# Nanobody mutations against a lipocalin-like protein from Spirosoma

Target, a lipocalin-like protein from Spirosoma (possibly a single domain): MKQYLSLVVATLFVISACKTNAPVPETDLTLGLTGVYPLTSYQSGAVVRPLPDGAYSMKFTTSRLDNTHLSAVLTVTETPGSFDVATYTFELTRGSTADSLVNVSVQGTPVGSMSARTMDVTVQWDGRTRRVKAAR

Starting nanobody: QVQLQESGGGLVQAGGSLRLSCKASGIIYNFPFQTWYRQAPGKERELVALIEGNGKAYTVDSVKGRFTISRDNVQNTVYLEMNNLKPEDTAVYYCNAQDRKDWRMYWGQGTQVTVSS

Backbone model:
Amino acid sequence: MKQYLSLVVATLFVISACKTNAPVPETDLTLGLTGVYPLTSYQSGAVVRPLPDGAYSMKFTTSRLDNTHLSAVLTVTETPGSFDVATYTFELTRGSTADSLVNVSVQGTPVGSMSARTMDVTVQWDGRTRRVKAAR
Amino acid sequence: QVQLQESGGGLVQAGGSLRLSCKASGIIYNFPFQTWYRQAPGKERELVALIEGNGKAYTVDSVKGRFTISRDNVQNTVYLEMNNLKPEDTAVYYCNAQDRKDWRMYWGQGTQVTVSS
């Protein structure tokens, strides 16, 4: 369940009384969405690759930037090591209230959705567009 | 290809300030965003600040109000202004850029920041 704590500060900007001119505090859409999301698959064209695949695995690591933005760092782990392959700013907008999904855009383009436990986004790295799914 | 060069690190006492620079050279296109990361010994690299191609700038909560990322498009340089530095800010700081063509990441070599108490 998302936690909404809004404090509305009314500031008169008005021709007459009591209209607020203060910015309404935005709902923090990032609550419960930070941390590690291990990928369960990626799809390139018609080909779906389940993950982890032997020693090959991927994850998103998300960090809060503000009430509506996350950084999302995509990391590959494969023996002998790990490396980051891409970083995105996920722009969040309100999604369906029934399943706690938020909508995700990158650079103004809708790419998919996420929740506290799941992610399903279409992103680009290494010159290829891929649909990736994650669950935790 | 893009080459990134960090500078401005060093030793500073707690409460002090530093300004890091990350100059980009080579074939430079519009970057969707550029970032600063840091890595302390024995810890994973963590994102600190990000600036988008349109100039929108962000910092993570642990440095919010103390660090500011900015960009000079004429000099192709991204800055990290660090104020009110604390010992826990001690790390190697890396800049990163992703190109627009294939979303490839380019990393600088890192610059050490050491904050003594």

The site lay mainly on target strands, around Arg64 to Val73 and Asp84 to Thr89, and extended to Gln124. Target residues are labelled as such, and all others belong to the nanobody. Numbering is sequential along each chain and follows no antibody scheme.

All structures and binding outcomes were computed, and none was measured. Each candidate was compared with the parent sequence, the best design up to that point. Mutations were combined, so explanations involving individual residues are inferences.

## Phe33Leu + Glu52Ala + Gln98Leu + Arg100Gln

For Phe33Leu + Glu52Ala + Gln98Leu + Arg100Gln, predicted binding deteriorated sharply. No reliable complex emerged. In the parent, Phe33 of CDR1 lay against target Thr87 and Tyr88, while Gln98 of CDR3 hydrogen-bonded to the target Thr87 backbone, which a leucine side chain cannot do. Any benefit from removing the Glu52 charge near target Glu91 was apparently outweighed.

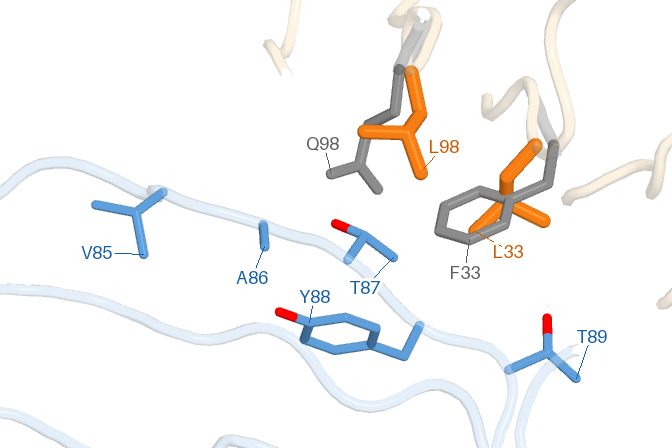
Phe33Leu and Gln98Leu with target Val85 to Thr89, showing old side chains in gray, new ones in orange and target residues in blue. Dashes in these pictures mark polar contacts in a single prediction; the text follows the consensus of the predictions, so the two can differ.

## Thr59Lys + Gln98Glu + Asp102Leu

When Thr59Lys + Gln98Glu + Asp102Leu was introduced, modelled affinity fell steeply. The binder could not be placed with confidence. Glutamate kept the shape of Gln98 but lacked its hydrogen-bond donor, and Lys59 may have brought positive charge near target Arg64. Asp102 had bonded to target Asp126 and Gly127 through its backbone.

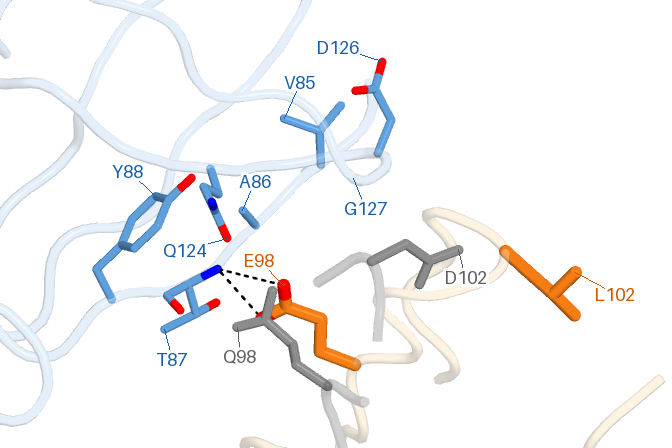
Gln98Glu and Asp102Leu with target Thr87, Asp126 and Gly127.

## Phe33His + Tyr58Phe + Trp103Met

The Phe33His + Tyr58Phe + Trp103Met candidate appeared to have higher affinity than the parent in the predictions. His33 gave up packing on target Tyr88 but added a hydrogen bond to the target Thr87 backbone. In CDR2, Phe58 lost the tyrosine's bond to target His69 and its contact with target Thr89, yet covered target Leu65, Asp66 and His69. Met103 retained target Tyr88 and Gln124 and also reached target Trp125, perhaps because a flexible chain fitted more easily than an indole. This candidate became the parent sequence.

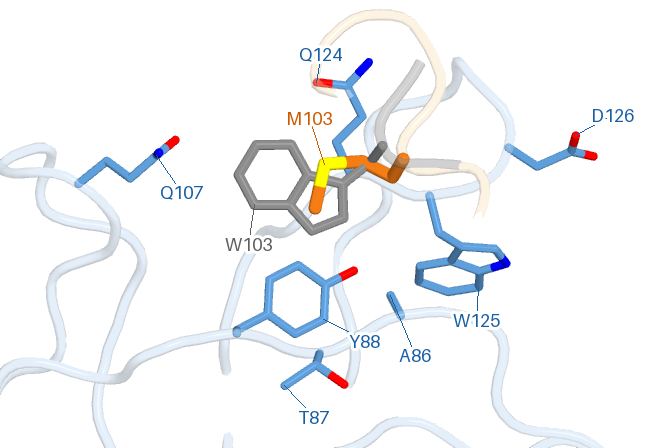
Trp103Met with target Tyr88, Gln124 and Trp125.

## Phe58Leu + Thr59Leu

With Phe58Leu + Thr59Leu, computed binding was much poorer, and no dependable pose was found. Leucine preserved the hydrophobicity of Phe58 but not the flat ring that had covered target Leu65 and His69. Thr59 had only grazed the target, although its β-branched side chain may have supported the local strand.

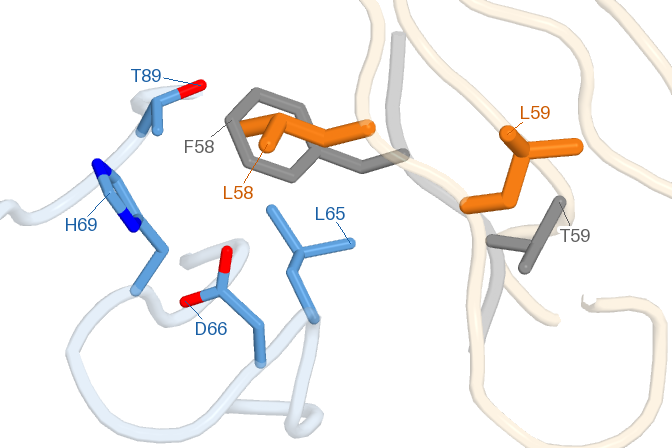
Phe58Leu and Thr59Leu with target Leu65, Asp66 and His69.

## Leu50Ser + Glu52Val + Thr59Ile + Lys101Leu

Modification by Leu50Ser + Glu52Val + Thr59Ile + Lys101Leu greatly lowered predicted affinity and left the binding mode unresolved. The original residues had all been marginal, with Leu50 and Glu52 near target Thr89, Thr59 near target Arg64 and Lys101 near target Gln124. Such light contacts did not explain the loss.

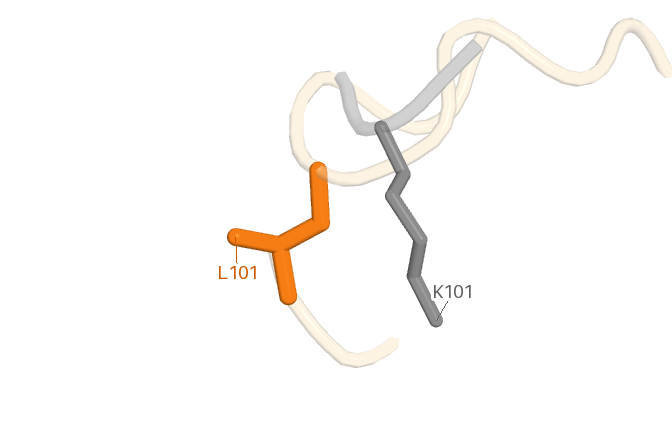
Lys101Leu, with no target residue close enough to be drawn.

## Leu50Phe + Lys56Arg + Met105Leu

For Leu50Phe + Lys56Arg + Met105Leu, affinity seemed far below the parent's in the model. No convincing complex formed. Met105 of CDR3 had lain along target Asp84, Val85 and Ala86, a stretch that branched leucine may have followed less well. Phe50 added bulk near target Thr87 and Thr89, while Arg56 conserved the charge near target His69.

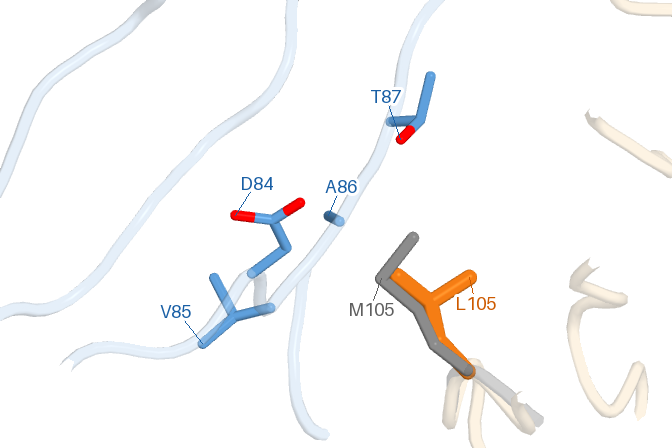
Met105Leu with target Asp84 to Thr87.

## Leu50Val + Phe58Ile + Thr59Asn + Met105Ile

Under Leu50Val + Phe58Ile + Thr59Asn + Met105Ile, predicted binding worsened markedly, with no trustworthy pose. Stiff, β-branched isoleucines replaced both the ring over target His69 and the flexible chain along target Asp84 to Ala86, plausibly disturbing both patches. Leu50 and Thr59 had made little direct contact.

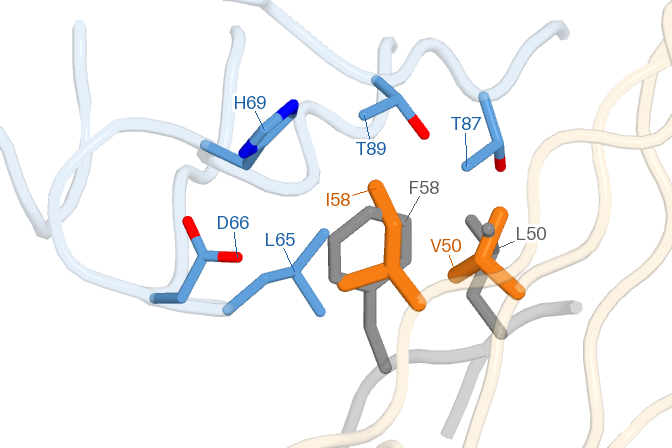
Phe58Ile and Leu50Val with target Leu65, His69, Thr87 and Thr89.

## Glu52His + Asp102Lys

When the binder received Glu52His + Asp102Lys, its expected affinity dropped sharply and its placement became uncertain. Glu52 had only brushed target Thr89. Asp102 had engaged target Asp126 and Gly127 through main-chain atoms, which lysine shares, so any effect there was probably indirect, perhaps through the shape of CDR3.

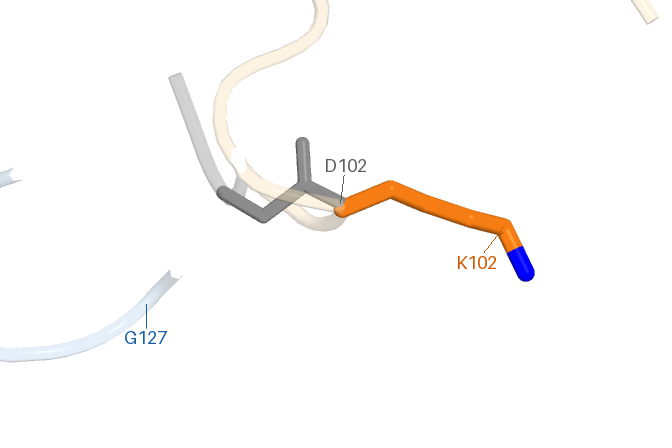
Asp102Lys with target Gly127.

## Pro32Gln + Gln98Trp + Asp102Ser + Met103Leu

The Pro32Gln + Gln98Trp + Asp102Ser + Met103Leu candidate had much lower computed affinity than the parent. No pose was well supported. Tryptophan was a bulky substitute for the amide bonded to target Thr87, and leucine had less reach than Met103 toward target Tyr88 and Trp125. The mutations at 32 and 102 may also have altered the loops.

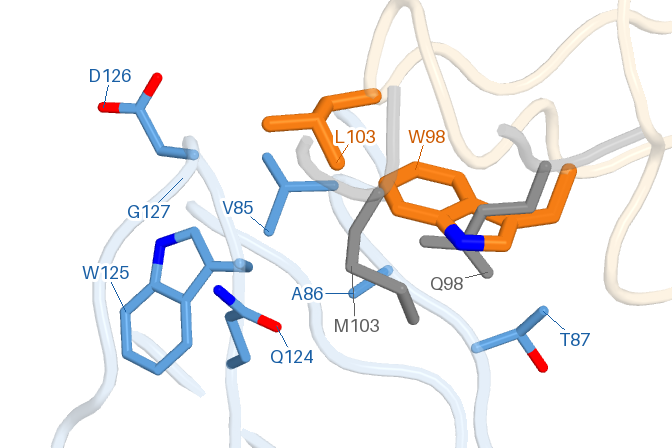
Met103Leu and Gln98Trp with target Thr87, Gln124 and Trp125.

## Glu52Met + Gln98Phe + Met105Asp

For Glu52Met + Gln98Phe + Met105Asp, modelled binding declined severely, without a credible complex. Phe98 could not supply the side-chain bond to target Thr87, and Asp105 risked repulsion from target Asp84. Glu52 had little contact to lose.

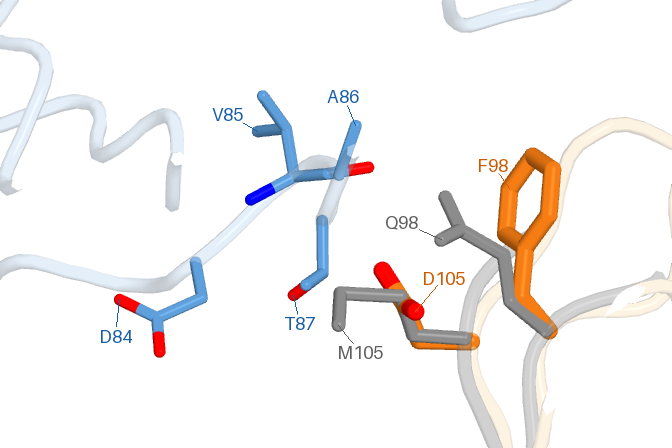
Met105Asp and Gln98Phe with target Asp84 to Thr87.

## His33Gln + Asp102Asn + Arg104Lys + Met105Gln

Through His33Gln + Asp102Asn + Arg104Lys + Met105Gln, predicted affinity rose substantially. Gln33 hydrogen-bonded to target Thr89, whereas histidine had bonded to target Thr87. Asn102 kept the backbone bond to target Asp126, though not that to target Gly127, and removed a negative charge near that aspartate. Gln105 only skimmed the strand that methionine had packed against, and neither residue at 104 made a lasting contact. The new polar bond and reduced repulsion may have helped, but the contacts did not fully explain so large a gain. These mutations were carried forward.

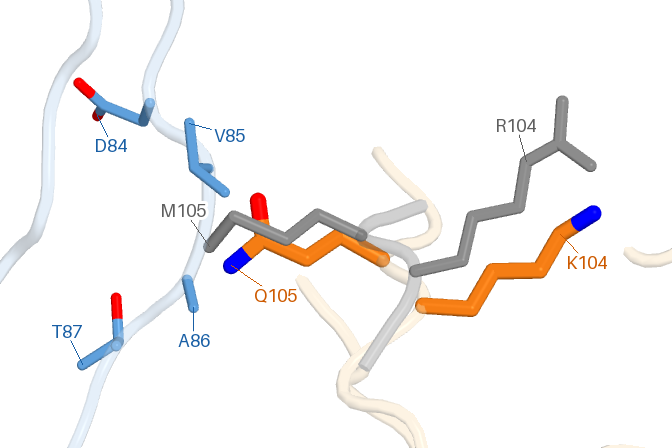
Met105Gln and Arg104Lys with target Asp84 to Thr87.

## Glu52Leu + Phe58Leu + Thr59Ile + Arg100Trp

The Glu52Leu + Phe58Leu + Thr59Ile + Arg100Trp candidate was predicted to bind far more weakly than the parent. Its pose shifted. Where Arg100 had grazed target Gln107, Trp100 packed against target Ala86, Tyr88, Val106 and Gln107 and bonded to the target backbone. However, Leu58 lost target Leu65, and Leu52 lost the bond that Glu52 had by then formed with target Thr89. The framework also lost the Tyr37 bond to target Thr87 and the Glu44 salt bridge to target Lys59. The new contacts apparently did not compensate for the displacement.

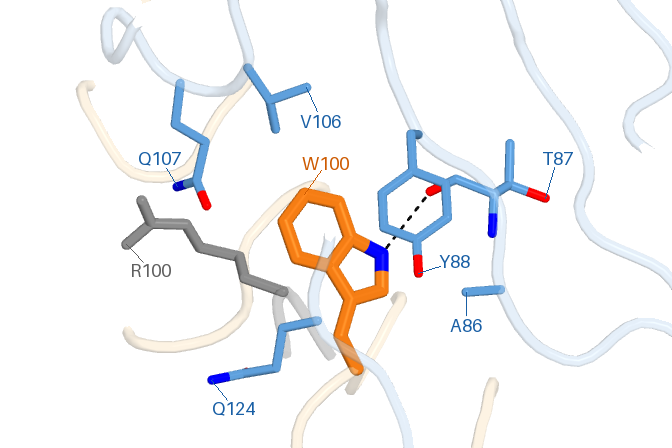
Arg100Trp with target Ala86, Tyr88, Val106 and Gln107.

## Phe58Gln + Lys101Gln + Gln105Ile

With Phe58Gln + Lys101Gln + Gln105Ile, computed binding deteriorated greatly, and no pose could be assigned reliably. Losing the ring against target Leu65 and His69 was a plausible cause, as was branching at 105. Lys101 had bonded to target Gln124 through its backbone, which glutamine could in principle also do.

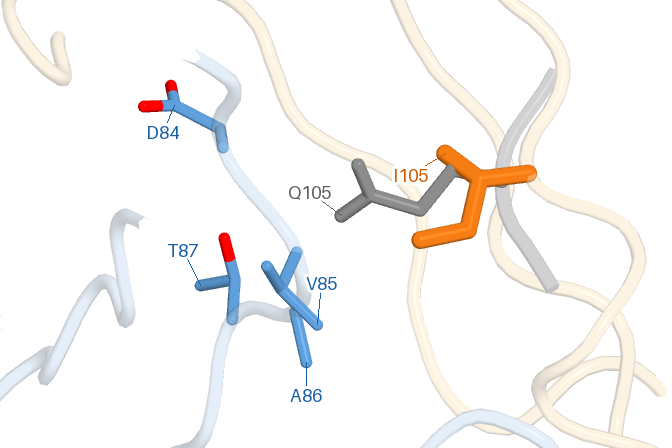
Gln105Ile with target Asp84 to Thr87.

## Leu50Gln + Phe58Tyr + Met103Leu + Gln105Met

Introducing Leu50Gln + Phe58Tyr + Met103Leu + Gln105Met reduced modelled affinity by a wide margin. Gln50 gained a bond to target Thr89, Met105 recovered packing on target Asp84 to Ala86, and Tyr58 retained the phenylalanine's partners. Leu103, however, traded target Ala86 and Trp125 for target Gln124. Elsewhere, Leu47 left target Ser71, and the bonds from Lys64 to target Leu65 and from Lys101 to target Gln124 disappeared. These scattered losses may have outweighed the local gains.

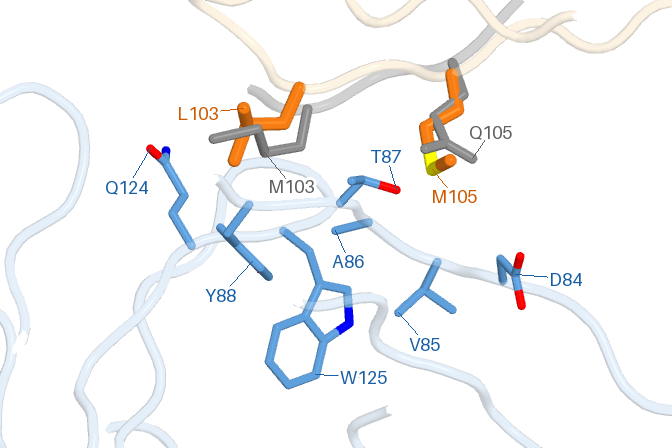
Met103Leu and Gln105Met with target Asp84 to Tyr88, Gln124 and Trp125.

## Asn54Asp + Arg100Lys

The Asn54Asp + Arg100Lys candidate's expected affinity was higher than the parent's. Lys100 settled against target Gln107, which arginine had only brushed, and Met103 regained packing on target Gln124. The slimmer lysine may have let CDR3 sit closer. Position 54 made no persistent contact before or after, leaving its role unexplained. Both mutations entered the parent sequence.

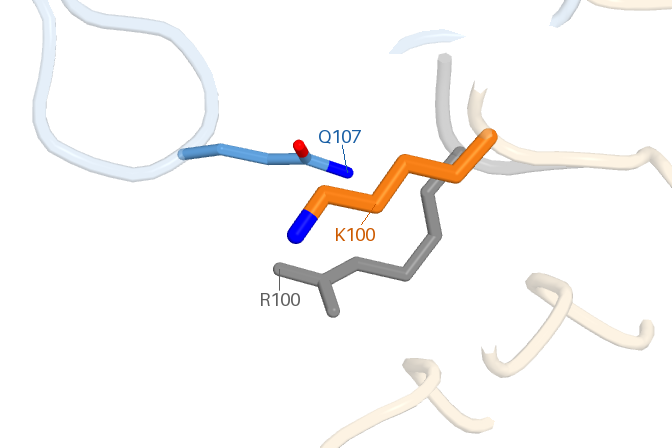
Arg100Lys with target Gln107.

## Gln33Leu + Phe58His + Gln98Val + Asn102Gln

For Gln33Leu + Phe58His + Gln98Val + Asn102Gln, predicted binding was far worse, and the complex was poorly defined. Leu33 and Val98 removed the amides bonded to target Thr89 and Thr87, respectively. His58 offered target Leu65 a smaller, more polar ring, and Gln102 lengthened a residue whose bond came from its backbone.

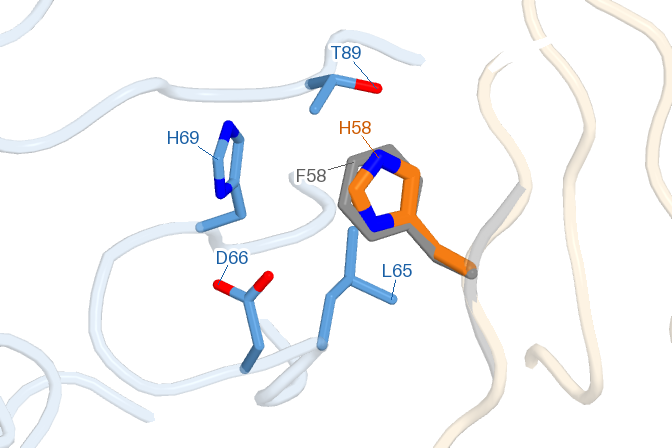
Phe58His with target Leu65, Asp66 and His69.

## Gln33Pro + Gln98Phe + Met103Phe + Gln105Asn

Once Gln33Pro + Gln98Phe + Met103Phe + Gln105Asn was applied, computed affinity fell heavily. No reliable arrangement was obtained. The amides at 33 and 98 were again missing, and proline may have distorted CDR1. Phe103 put a rigid ring where methionine had fitted among target Ala86, Tyr88, Gln124 and Trp125, while Asn105 shortened a marginal side chain.

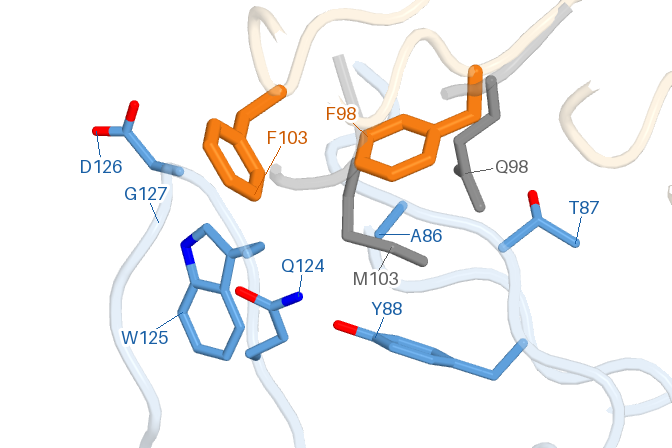
Met103Phe and Gln98Phe with target Thr87, Tyr88 and Trp125.

## Pro32Tyr + Glu52Leu + Lys101Thr

The Pro32Tyr + Glu52Leu + Lys101Thr candidate appeared to bind better than the parent in the model. Tyr32, like proline, made no sustained contact, Leu52 gave up the bond to target Thr89, and Thr101 preserved the backbone bond to target Gln124. Packing grew elsewhere, with Leu47 on target Val73, Leu50 on target Leu65 and Phe58 on target Asp66. Gln98 lost its packing, and Asn102 its bond to target Asp126. A subtle reseating may explain the gain. Glu52Leu had also occurred in a much poorer candidate, so its own contribution was uncertain. The mutations were retained.

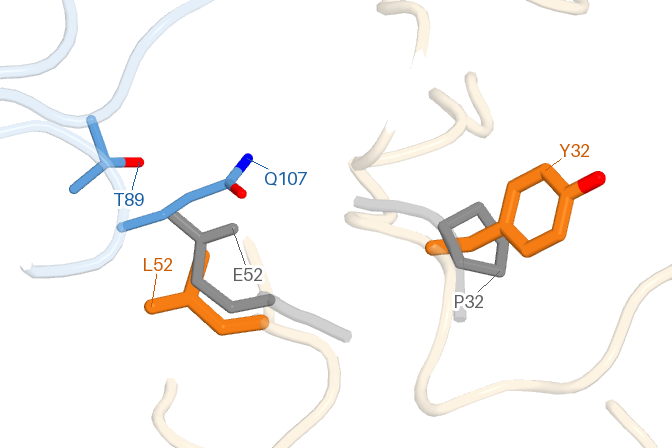
Glu52Leu and Pro32Tyr with target Thr89 and Gln107.

## Overall best design and target preferences

The last candidate was the best overall, with a confidently modelled interface and much stronger predicted binding than the starting nanobody.

Final sequence: QVQLQESGGGLVQAGGSLRLSCKASGIIYNFYQQTWYRQAPGKERELVALILGDGKAFTVDSVKGRFTISRDNVQNTVYLEMNNLKPEDTAVYYCNAQDKTNMKQYWGQGTQVTVSS

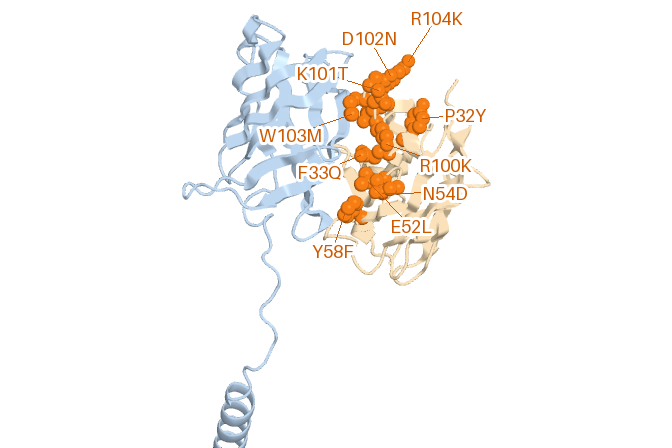
The whole final complex, with the target in pale blue, the binder in pale orange and side chains differing from the start as orange spheres.

The predictions favored polar side chains facing the target strand from Thr87 to Thr89. Gln33 and Gln98 both bonded to the target Thr87 backbone, and Gln33 also to target Thr89. The unmutated framework contributed as well, with Tyr37 bonding to target Thr87, Lys64 to the target Leu65 backbone, and Leu47 covering target Ser71 and Val73. Glu44 and Asp61 formed salt bridges with target Lys59 and Arg64, respectively.

For packing, the models favored a phenyl ring at 58 over target Leu65, Asp66 and His69, with Leu50 alongside, and flexible methionine at 103 against target Tyr88 and Gln124. Lys100 and Thr101 bonded through their backbones to target Gln107 and Gln124, and neutral amides were preferred at 102 (asparagine) and 105 (glutamine).

The predictions argued against replacing Gln98, Phe58, Leu50 or Thr59, and against leucine or proline at 33, leucine or phenylalanine at 103, and branched or acidic residues at 105. None of these was tested alone, so the patterns remained tentative. Added local contacts were not favored when accompanied by the loss of established framework interactions.